User: The target is a four helix bundle protein from the Bacteroidota/Chlorobiota group.

Target sequence: MHNFKKLKIWDESMLLVSESYKLTRTLPEFEAYGLTSQMNRCAVSIPSNISEGSSKSSDKHFNKYLEDSLGSAFEWETQLNIAYNKRYLSKEKFNELEQKIKQIQKMISGFQSGLKL

Starting minibinder: MDDLEDAGREILERYGPDGFAIFLYLFIYKEMGGRLAPENLEDMEEHARRFREKHGDEKAEEMLDVARELLS

A model of the two together, with the target as the first chain:
């Protein structure tokens, strides 16, 4: 059952990587070292930290990586809000992506609550 | 996106978390028209250093070949 839950948060984070790239490829070239690079890093970090944590033998070590994954998910949301304020995406797309990242945050936090620390 | 998730899972299972992170950056590199910002390249290179330290250069070349094939 733990592996099933890990797969779920990992699966959702992989969908986010795809959605994030679709957004960041449309940003102006001058964002290449700003929002584009920052969002790409955060999007990679979310599933990468889940993967790294899942390789650990203890829930305590796993949780440390999940904390980092959650931090990256909040950072990605912050960058999404900045992108919206700069008018890089529609309100409809912003609402869609914000709902997805908030769901990911809730799923990571919920998974952490099940760990024995 | 079923193909990315399936490919990422294969890399993760065969090559572990560092291989998986490199795979994701290679995906982004391809989709961004063959470019990665220096920050993203540095992060990918750190994962590559960890991978080579743990598995050796020959395994790293194998992993890169498999990742490129899965993304083709």
């Amino acid at each position: 059952m733990h592996n099933f839950k890990k797969l779920k948060i990992w699966d959702e984070s992989m969908l986010l990587v795809s959605e994030s790239y679709k957004l960041t490829r449309t940003l102006p070239e001058f964002e290449a070292y700003g929002l584009t690079s920052q969002m790409n890093r955060c999007a990679v970090s979310i599933p990468s930290n889940i993967s790294e944590g899942s390789s650990k033998s203890s829930d305590k070590h796993f949780n440390k990586y999940l904390e980092d994954s959650l931090g990256s998910a909040f950072e990605w949301e912050t960058q999404l809000n900045i992108a919206y304020n700069k008018r890089y995406l529609s309100k409809e797309k912003f609402n869609e992506l914000e709902q997805k990242i908030k769901q990911i945050q809730k799923m990571i936090s919920g998974f952490q609550s099940g760990l024995k620390l | 996106m079923d193909d990315l998730e399936d490919a990422g899972r294969e890399i993760l299972e065969r090559y572990g978390p560092d291989g998986f992170a490199i795979f994701l950056y290679l995906f982004i590199y391809k989709e961004m028209g063959g470019r990665l910002a220096p920050e993203n390249l540095e992060d990918m290179e750190e994962h590559a250093r960890r991978f080579r330290e743990k598995h050796g250069d020959e395994k790293a070349e194998e992993m890169l070949d498999v990742a490129r094939e899965l993304l083709s």

All structures and effects on binding here are computed, not measured, and reflect how a structure prediction model judges the interface.

The first design swaps E to K at position 31, in the binder's second helix, where the glutamate rests against target Y21 and hydrogen bonds to it. What happens?

Expert: It ranks better and becomes the current lead. K31 stays against Y21 without the hydrogen bond, and binder L24 loses touch with target V17. That bond seems dispensable, and lysine's flexible carbon chain may simply suit the aromatic ring.

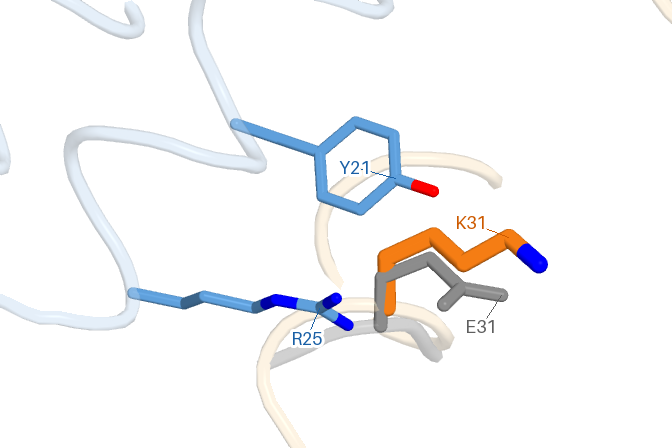
E to K at position 31, with the old side chain in gray, the new in orange, and target Y21 and R25 in blue. Only one of the repeated predictions is pictured each time, with dashes for its possible hydrogen bonds; the text follows the consensus of the predictions, so the two can differ.

User: From that lead, what about P to A at position 17 with K to E at position 31? In helix 2, the proline touches target S51 and E52, and the lysine touches Y21.

Expert: By the model, this design is less likely to bind, so the current lead keeps K31. A17 has the same partners as the proline, while E31 lies against target Y21 and forms a salt bridge with R25. Binder F20 loses target S51. Undoing the earlier swap is the likeliest cause, despite the new salt bridge, though the alanine's effect is not separated.

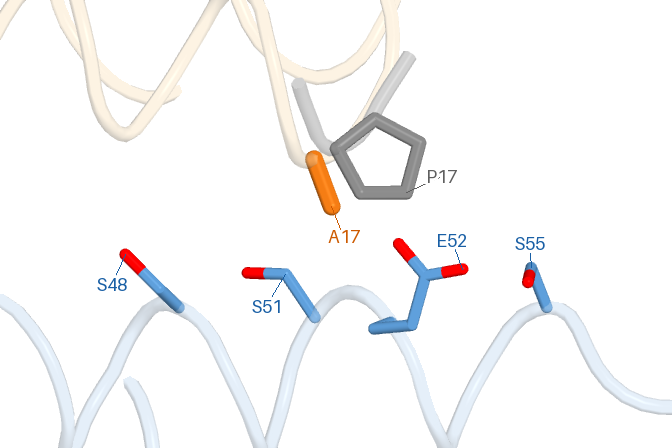
P to A at position 17, with target S48, S51, E52 and S55.

User: Suppose P to A at position 17 comes with M to D at position 1. The proline meets target S51 and E52, and the methionine, in the binder's opening loop, meets target L15 and S18.

Expert: This pair ranks better, giving a current lead with D1, A17 and K31. D1 leaves target L15, touches S18 and Y21, hydrogen bonds to Y21 and forms a salt bridge with K22. A17 retains the proline's contacts. An acid plausibly suits that polar, positively charged patch, but neither swap can take the credit alone.

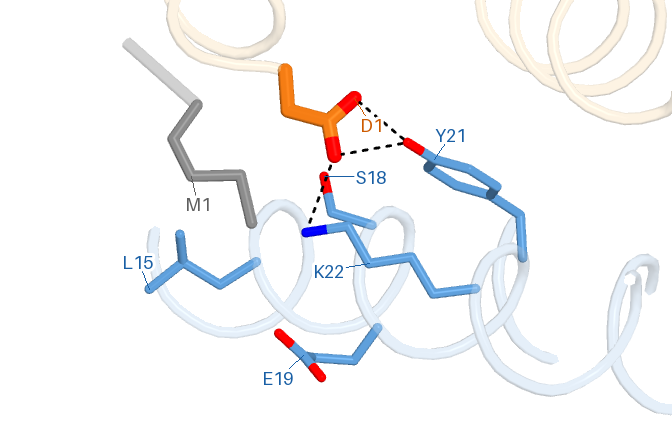
M to D at position 1, with target L15, S18, E19, Y21 and K22.

User: How about E to R at position 13 and F to V at position 51? The glutamate, in helix 1, forms a salt bridge with target K5. The phenylalanine, in helix 3, makes no lasting contact with the target.

Expert: The design ranks worse than the current lead. Neither new residue engages the target, so the K5 bridge goes, as does the one between binder R50 and target E52. Arginine may be unwelcome near a lysine, and the smaller valine could loosen the binder's own packing.

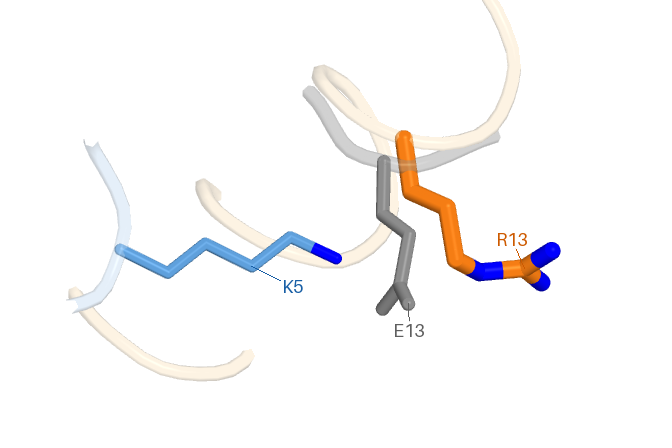
E to R at position 13, with target K5.

User: And E to R at position 13, again replacing the partner of target K5, with R to I at position 68, a helix 4 site away from the interface?

Expert: That also ranks worse. R13 and I68 find no stable partner on the target, and binder D1 loses its bridge to target K22. The swap shared with the previous design suggests that the acid facing K5 matters, although each has a second swap that could contribute.

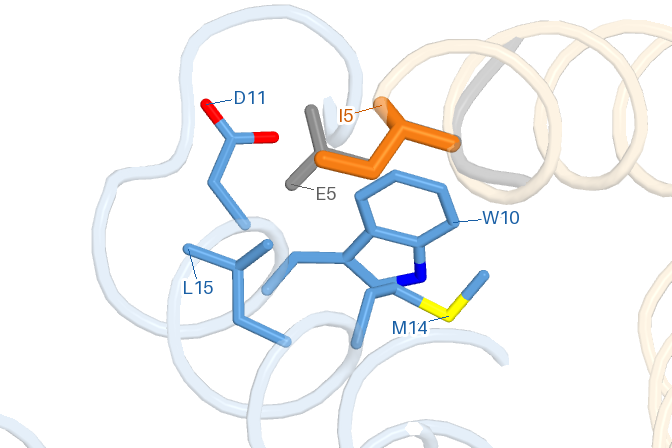
E to I at position 5, with target W10, D11, M14 and L15.

User: That skips a design that comes between the two with R13: E to I at position 5 with F to Y at position 27. The glutamate, in helix 1, touches target M14 near the similarly charged D11, and the phenylalanine, in helix 2, lies against target V17 and Y21. How does it fare?

Expert: It is far less likely to bind than the current lead, by the model. I5 touches target L15 instead of M14, Y27 keeps the same neighbors, and binder D1 ends up near the acidic target E19. A shifted first helix or a poorly accommodated hydroxyl could be responsible. Like the pairing of R13 with I68, it is not carried forward.

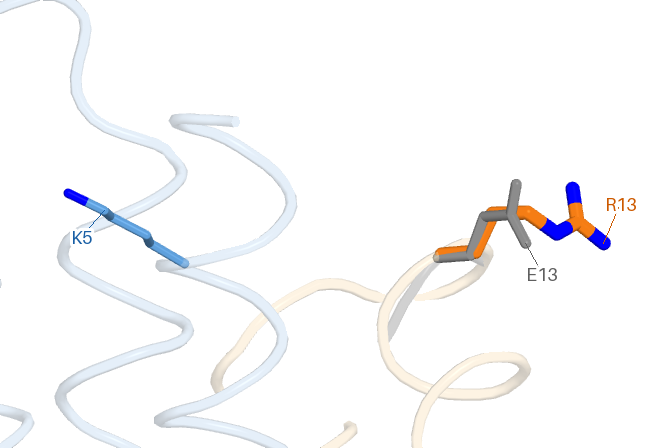
E to R at position 13, shown with target K5.

User: What does L to N at position 12 do? This helix 1 leucine nestles among target F4, W10 and S51.

Expert: The ranking is about the same, and the current lead stays. N12 keeps F4, gives up W10 and hydrogen bonds to S51, while binder D1 loses its bridge to target K22. The new polar bond may offset the lost contacts.

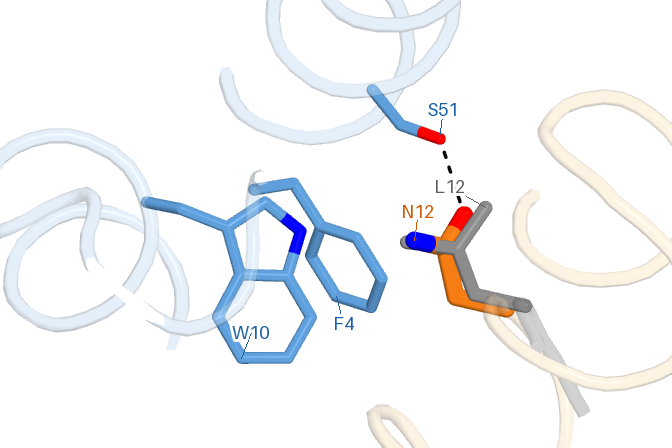
L to N at position 12, with target F4, W10 and S51.

User: Consider E to L at position 5 with F to Y at position 20. The glutamate touches target M14 near D11, and the phenylalanine, in helix 2, is surrounded by target W10, M14, P47, S48 and S51.

Expert: That design ranks far worse. L5 reaches target D11, M14 and L15, but Y20 holds only M14, P47 and S51. Binder D1 also loses its bridge to target K22. The site around F20 may have no room for a hydroxyl, though the leucine could share the blame.

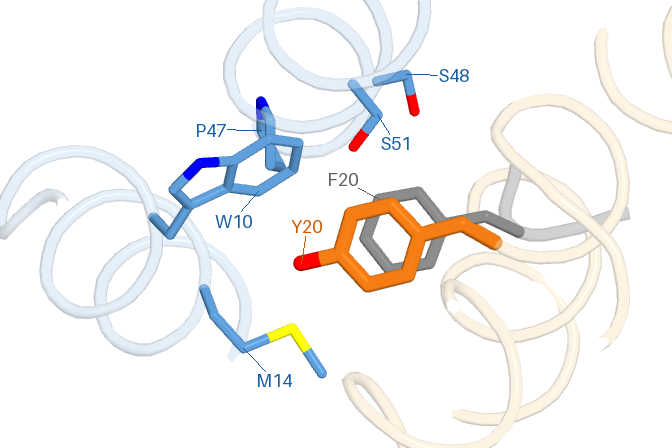
F to Y at position 20, with target W10, M14, P47, S48 and S51.

User: What about A to V at position 21 and K to R at position 31, both in helix 2? The alanine only grazes target V44 and S48, and the lysine rests on target Y21.

Expert: Binding is less likely, by the model. Both new residues keep those contacts, but binder A17 and F20 lose target S51. The branched valine might nudge the helix away, or arginine might fit less well than lysine.

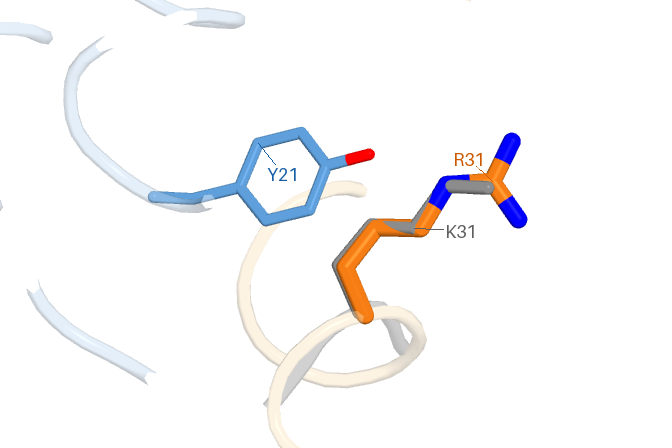
K to R at position 31, with target Y21.

User: Take E to Y at position 13 with M to W at position 32. The glutamate pairs with target K5, and the methionine, in helix 2, lies along target T24 and R25.

Expert: These swaps rank far worse than the current lead. Y13 drops the K5 bridge, and W32 meets target T36 instead of T24 and R25. Binder F20 loses target S51, and binder F27 loses target V17. The bulky tryptophan may disturb the seating of helix 2, adding to the cost of the missing charge pair.

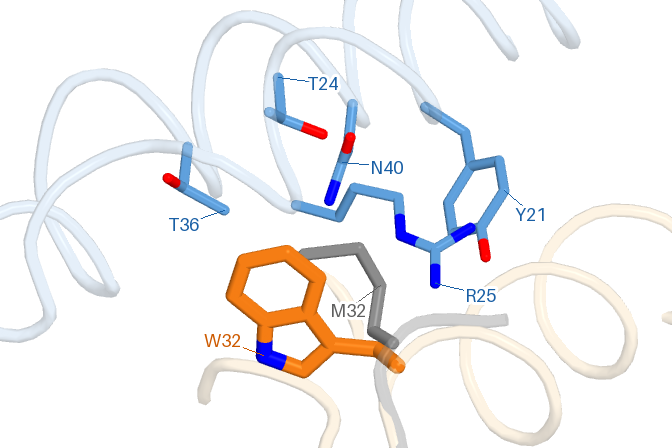
M to W at position 32, with target Y21, T24, R25, T36 and N40.

User: How do R to M at position 9 and D to N at position 43 compare? The arginine, in helix 1, touches target F4 and W10 and bridges to D11. The aspartate, in helix 3, just brushes target R41.

Expert: They leave the ranking essentially unchanged and are not kept. M9 touches target F4, K5 and W10, and N43 still brushes R41. Binder E39 loses its hydrogen bond to target S37. Covering the aromatic rings may matter more at position 9 than pairing with D11.

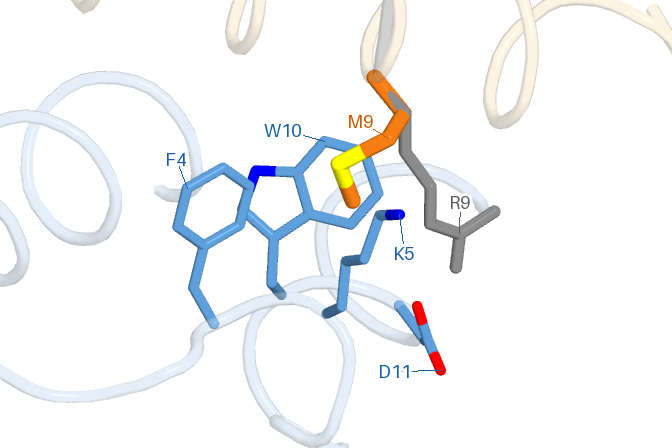
R to M at position 9, with target F4, K5, W10 and D11.

User: And E to Q at position 39? This helix 3 glutamate hydrogen bonds to target S37 and lies against R41 in a salt bridge.

Expert: By the model, it is about as likely to bind as the current lead, which stays. Q39 loses R41 but sits against S37 and keeps that hydrogen bond. A neutral polar group appears to be enough here.

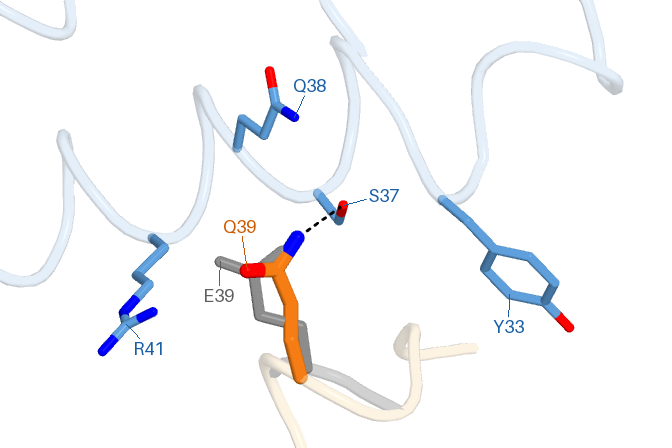
E to Q at position 39, with target Y33, S37, Q38 and R41.

User: What follows from E to K at position 13 with P to S at position 38? The glutamate bridges to target K5, and the proline, at the start of helix 3, leans on target Y33.

Expert: The result ranks worse. K13 has no lasting target partner, S38 only skims Y33, and binder D1 loses its bridge to target K22. Every design that replaces E13 falls behind, which points to the acid being useful, but weaker contact with Y33 could also count here.

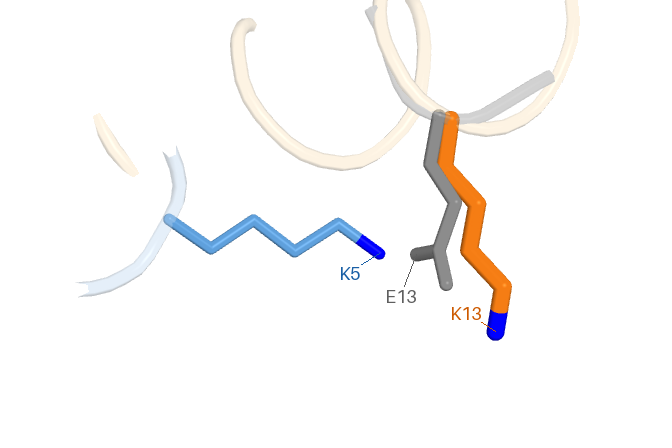
E to K at position 13, with target K5.

User: What about E to I at position 5 alone, replacing the glutamate that touches target M14 near D11?

Expert: This swap makes binding less likely, by the model. I5 again trades M14 for target L15, while binder D1 meets L15, approaches target E19 and loses its K22 bridge. Isoleucine may reposition the start of the binder, at a cost that outweighs any relief from the repulsion with D11.

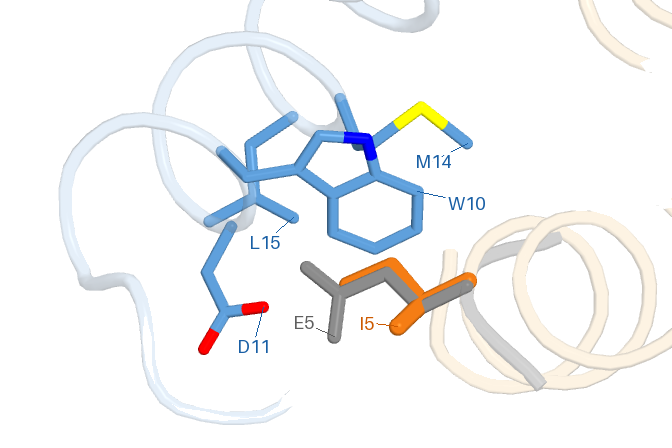
E to I at position 5, shown with target W10, D11, M14 and L15.

User: And F to Y at position 27 alone, where the ring lies against target V17 and Y21?

Expert: It ranks worse. Y27 touches the same residues, so the contacts do not explain the drop. Burying a hydroxyl without a partner is one possibility. Since I5 and Y27 each hurt alone, both probably contribute to their large combined loss.

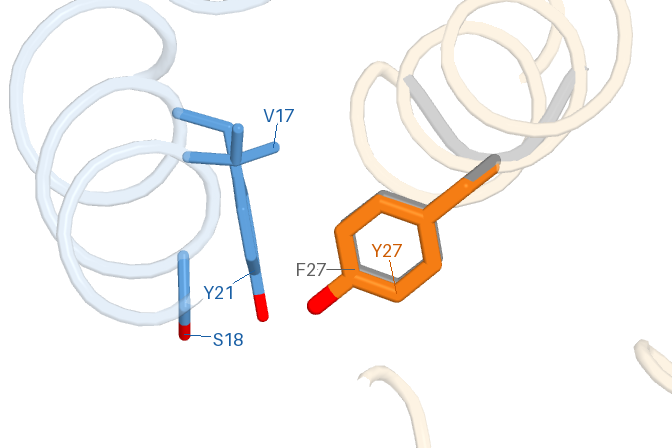
F to Y at position 27, with target V17, S18 and Y21.

User: How about L to I at position 12 with D to S at position 18? The leucine contacts target F4, W10 and S51, and the aspartate, in helix 2, sits near another acid, target E52.

Expert: The model makes this design far less likely to bind. I12 retains only W10, S18 hardly reaches E52, and binder R50 loses its bridge to E52. Since asparagine is tolerated at position 12, the trouble may be isoleucine's branching near the backbone, or a role for D18 in positioning R50.

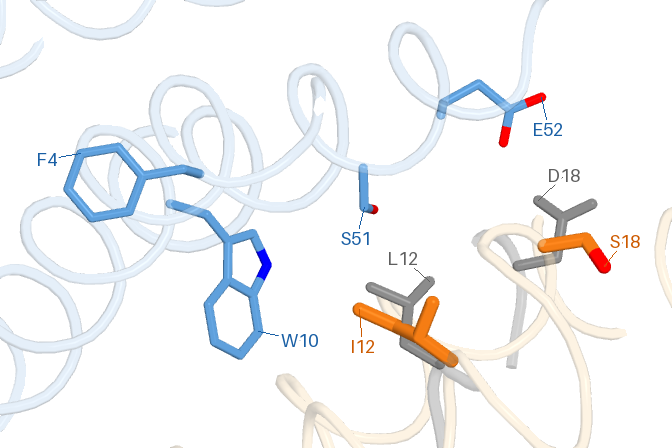
L to I at position 12 and D to S at position 18, with target F4, W10, S51 and E52.

User: What does E to A at position 42 do? This helix 3 glutamate has no consistent contact with the target.

Expert: It ranks about level with the current lead and is not adopted. A42 does not engage the target either, which probably explains the lack of effect.

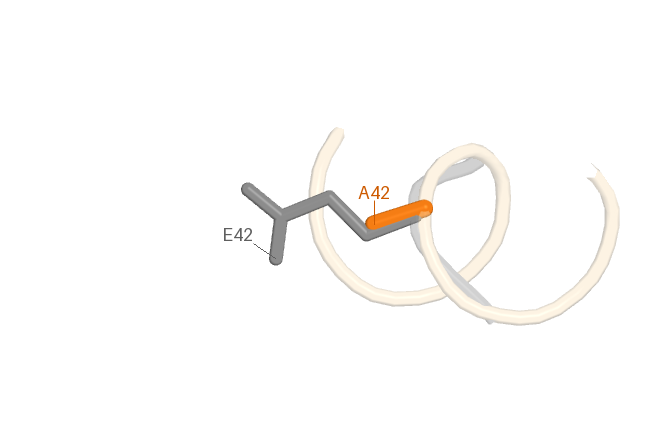
E to A at position 42, with no target residue near enough to be drawn.

User: Which design is best overall, and what does this target want?

Expert: The best carries M to D at position 1, P to A at position 17 and E to K at position 31. It ranks far better than the start, and its interface is predicted with confidence.

Final sequence: DDDLEDAGREILERYGADGFAIFLYLFIYKKMGGRLAPENLEDMEEHARRFREKHGDEKAEEMLDVARELLS

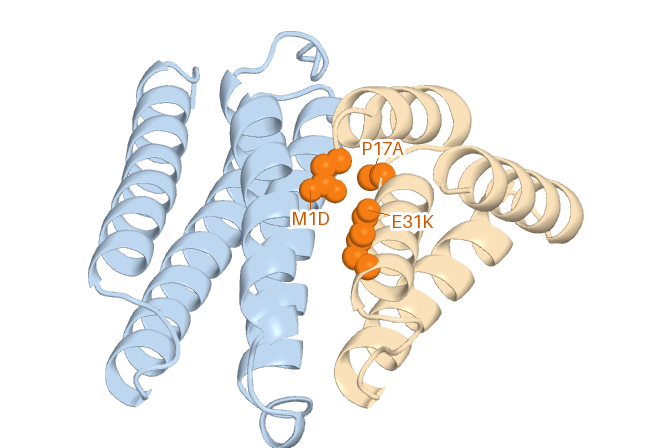
The whole final complex, with the target in pale blue, the binder in pale orange and the side chains that differ from the start as orange spheres.

The predictions favor a nonpolar center on the binder's second helix: F20 against target W10, M14 and P47, F27 against V17 and Y21, and a flexible M32 along T24 and R25. Around it, they favor lysine over glutamate at position 31, glutamate over isoleucine at position 5, and designs with acids at positions 1 and 13 facing target K22 and K5. Binder positions 9, 12 and 39 tolerate methionine, asparagine and glutamine, respectively.

The clearest swaps to avoid are isoleucine at position 5 and tyrosine at position 27. On the less certain evidence of paired swaps, the predictions also disfavor tyrosine at 20, tryptophan at 32, branching near the backbone at 12 or 21, and loss of the acid at 13.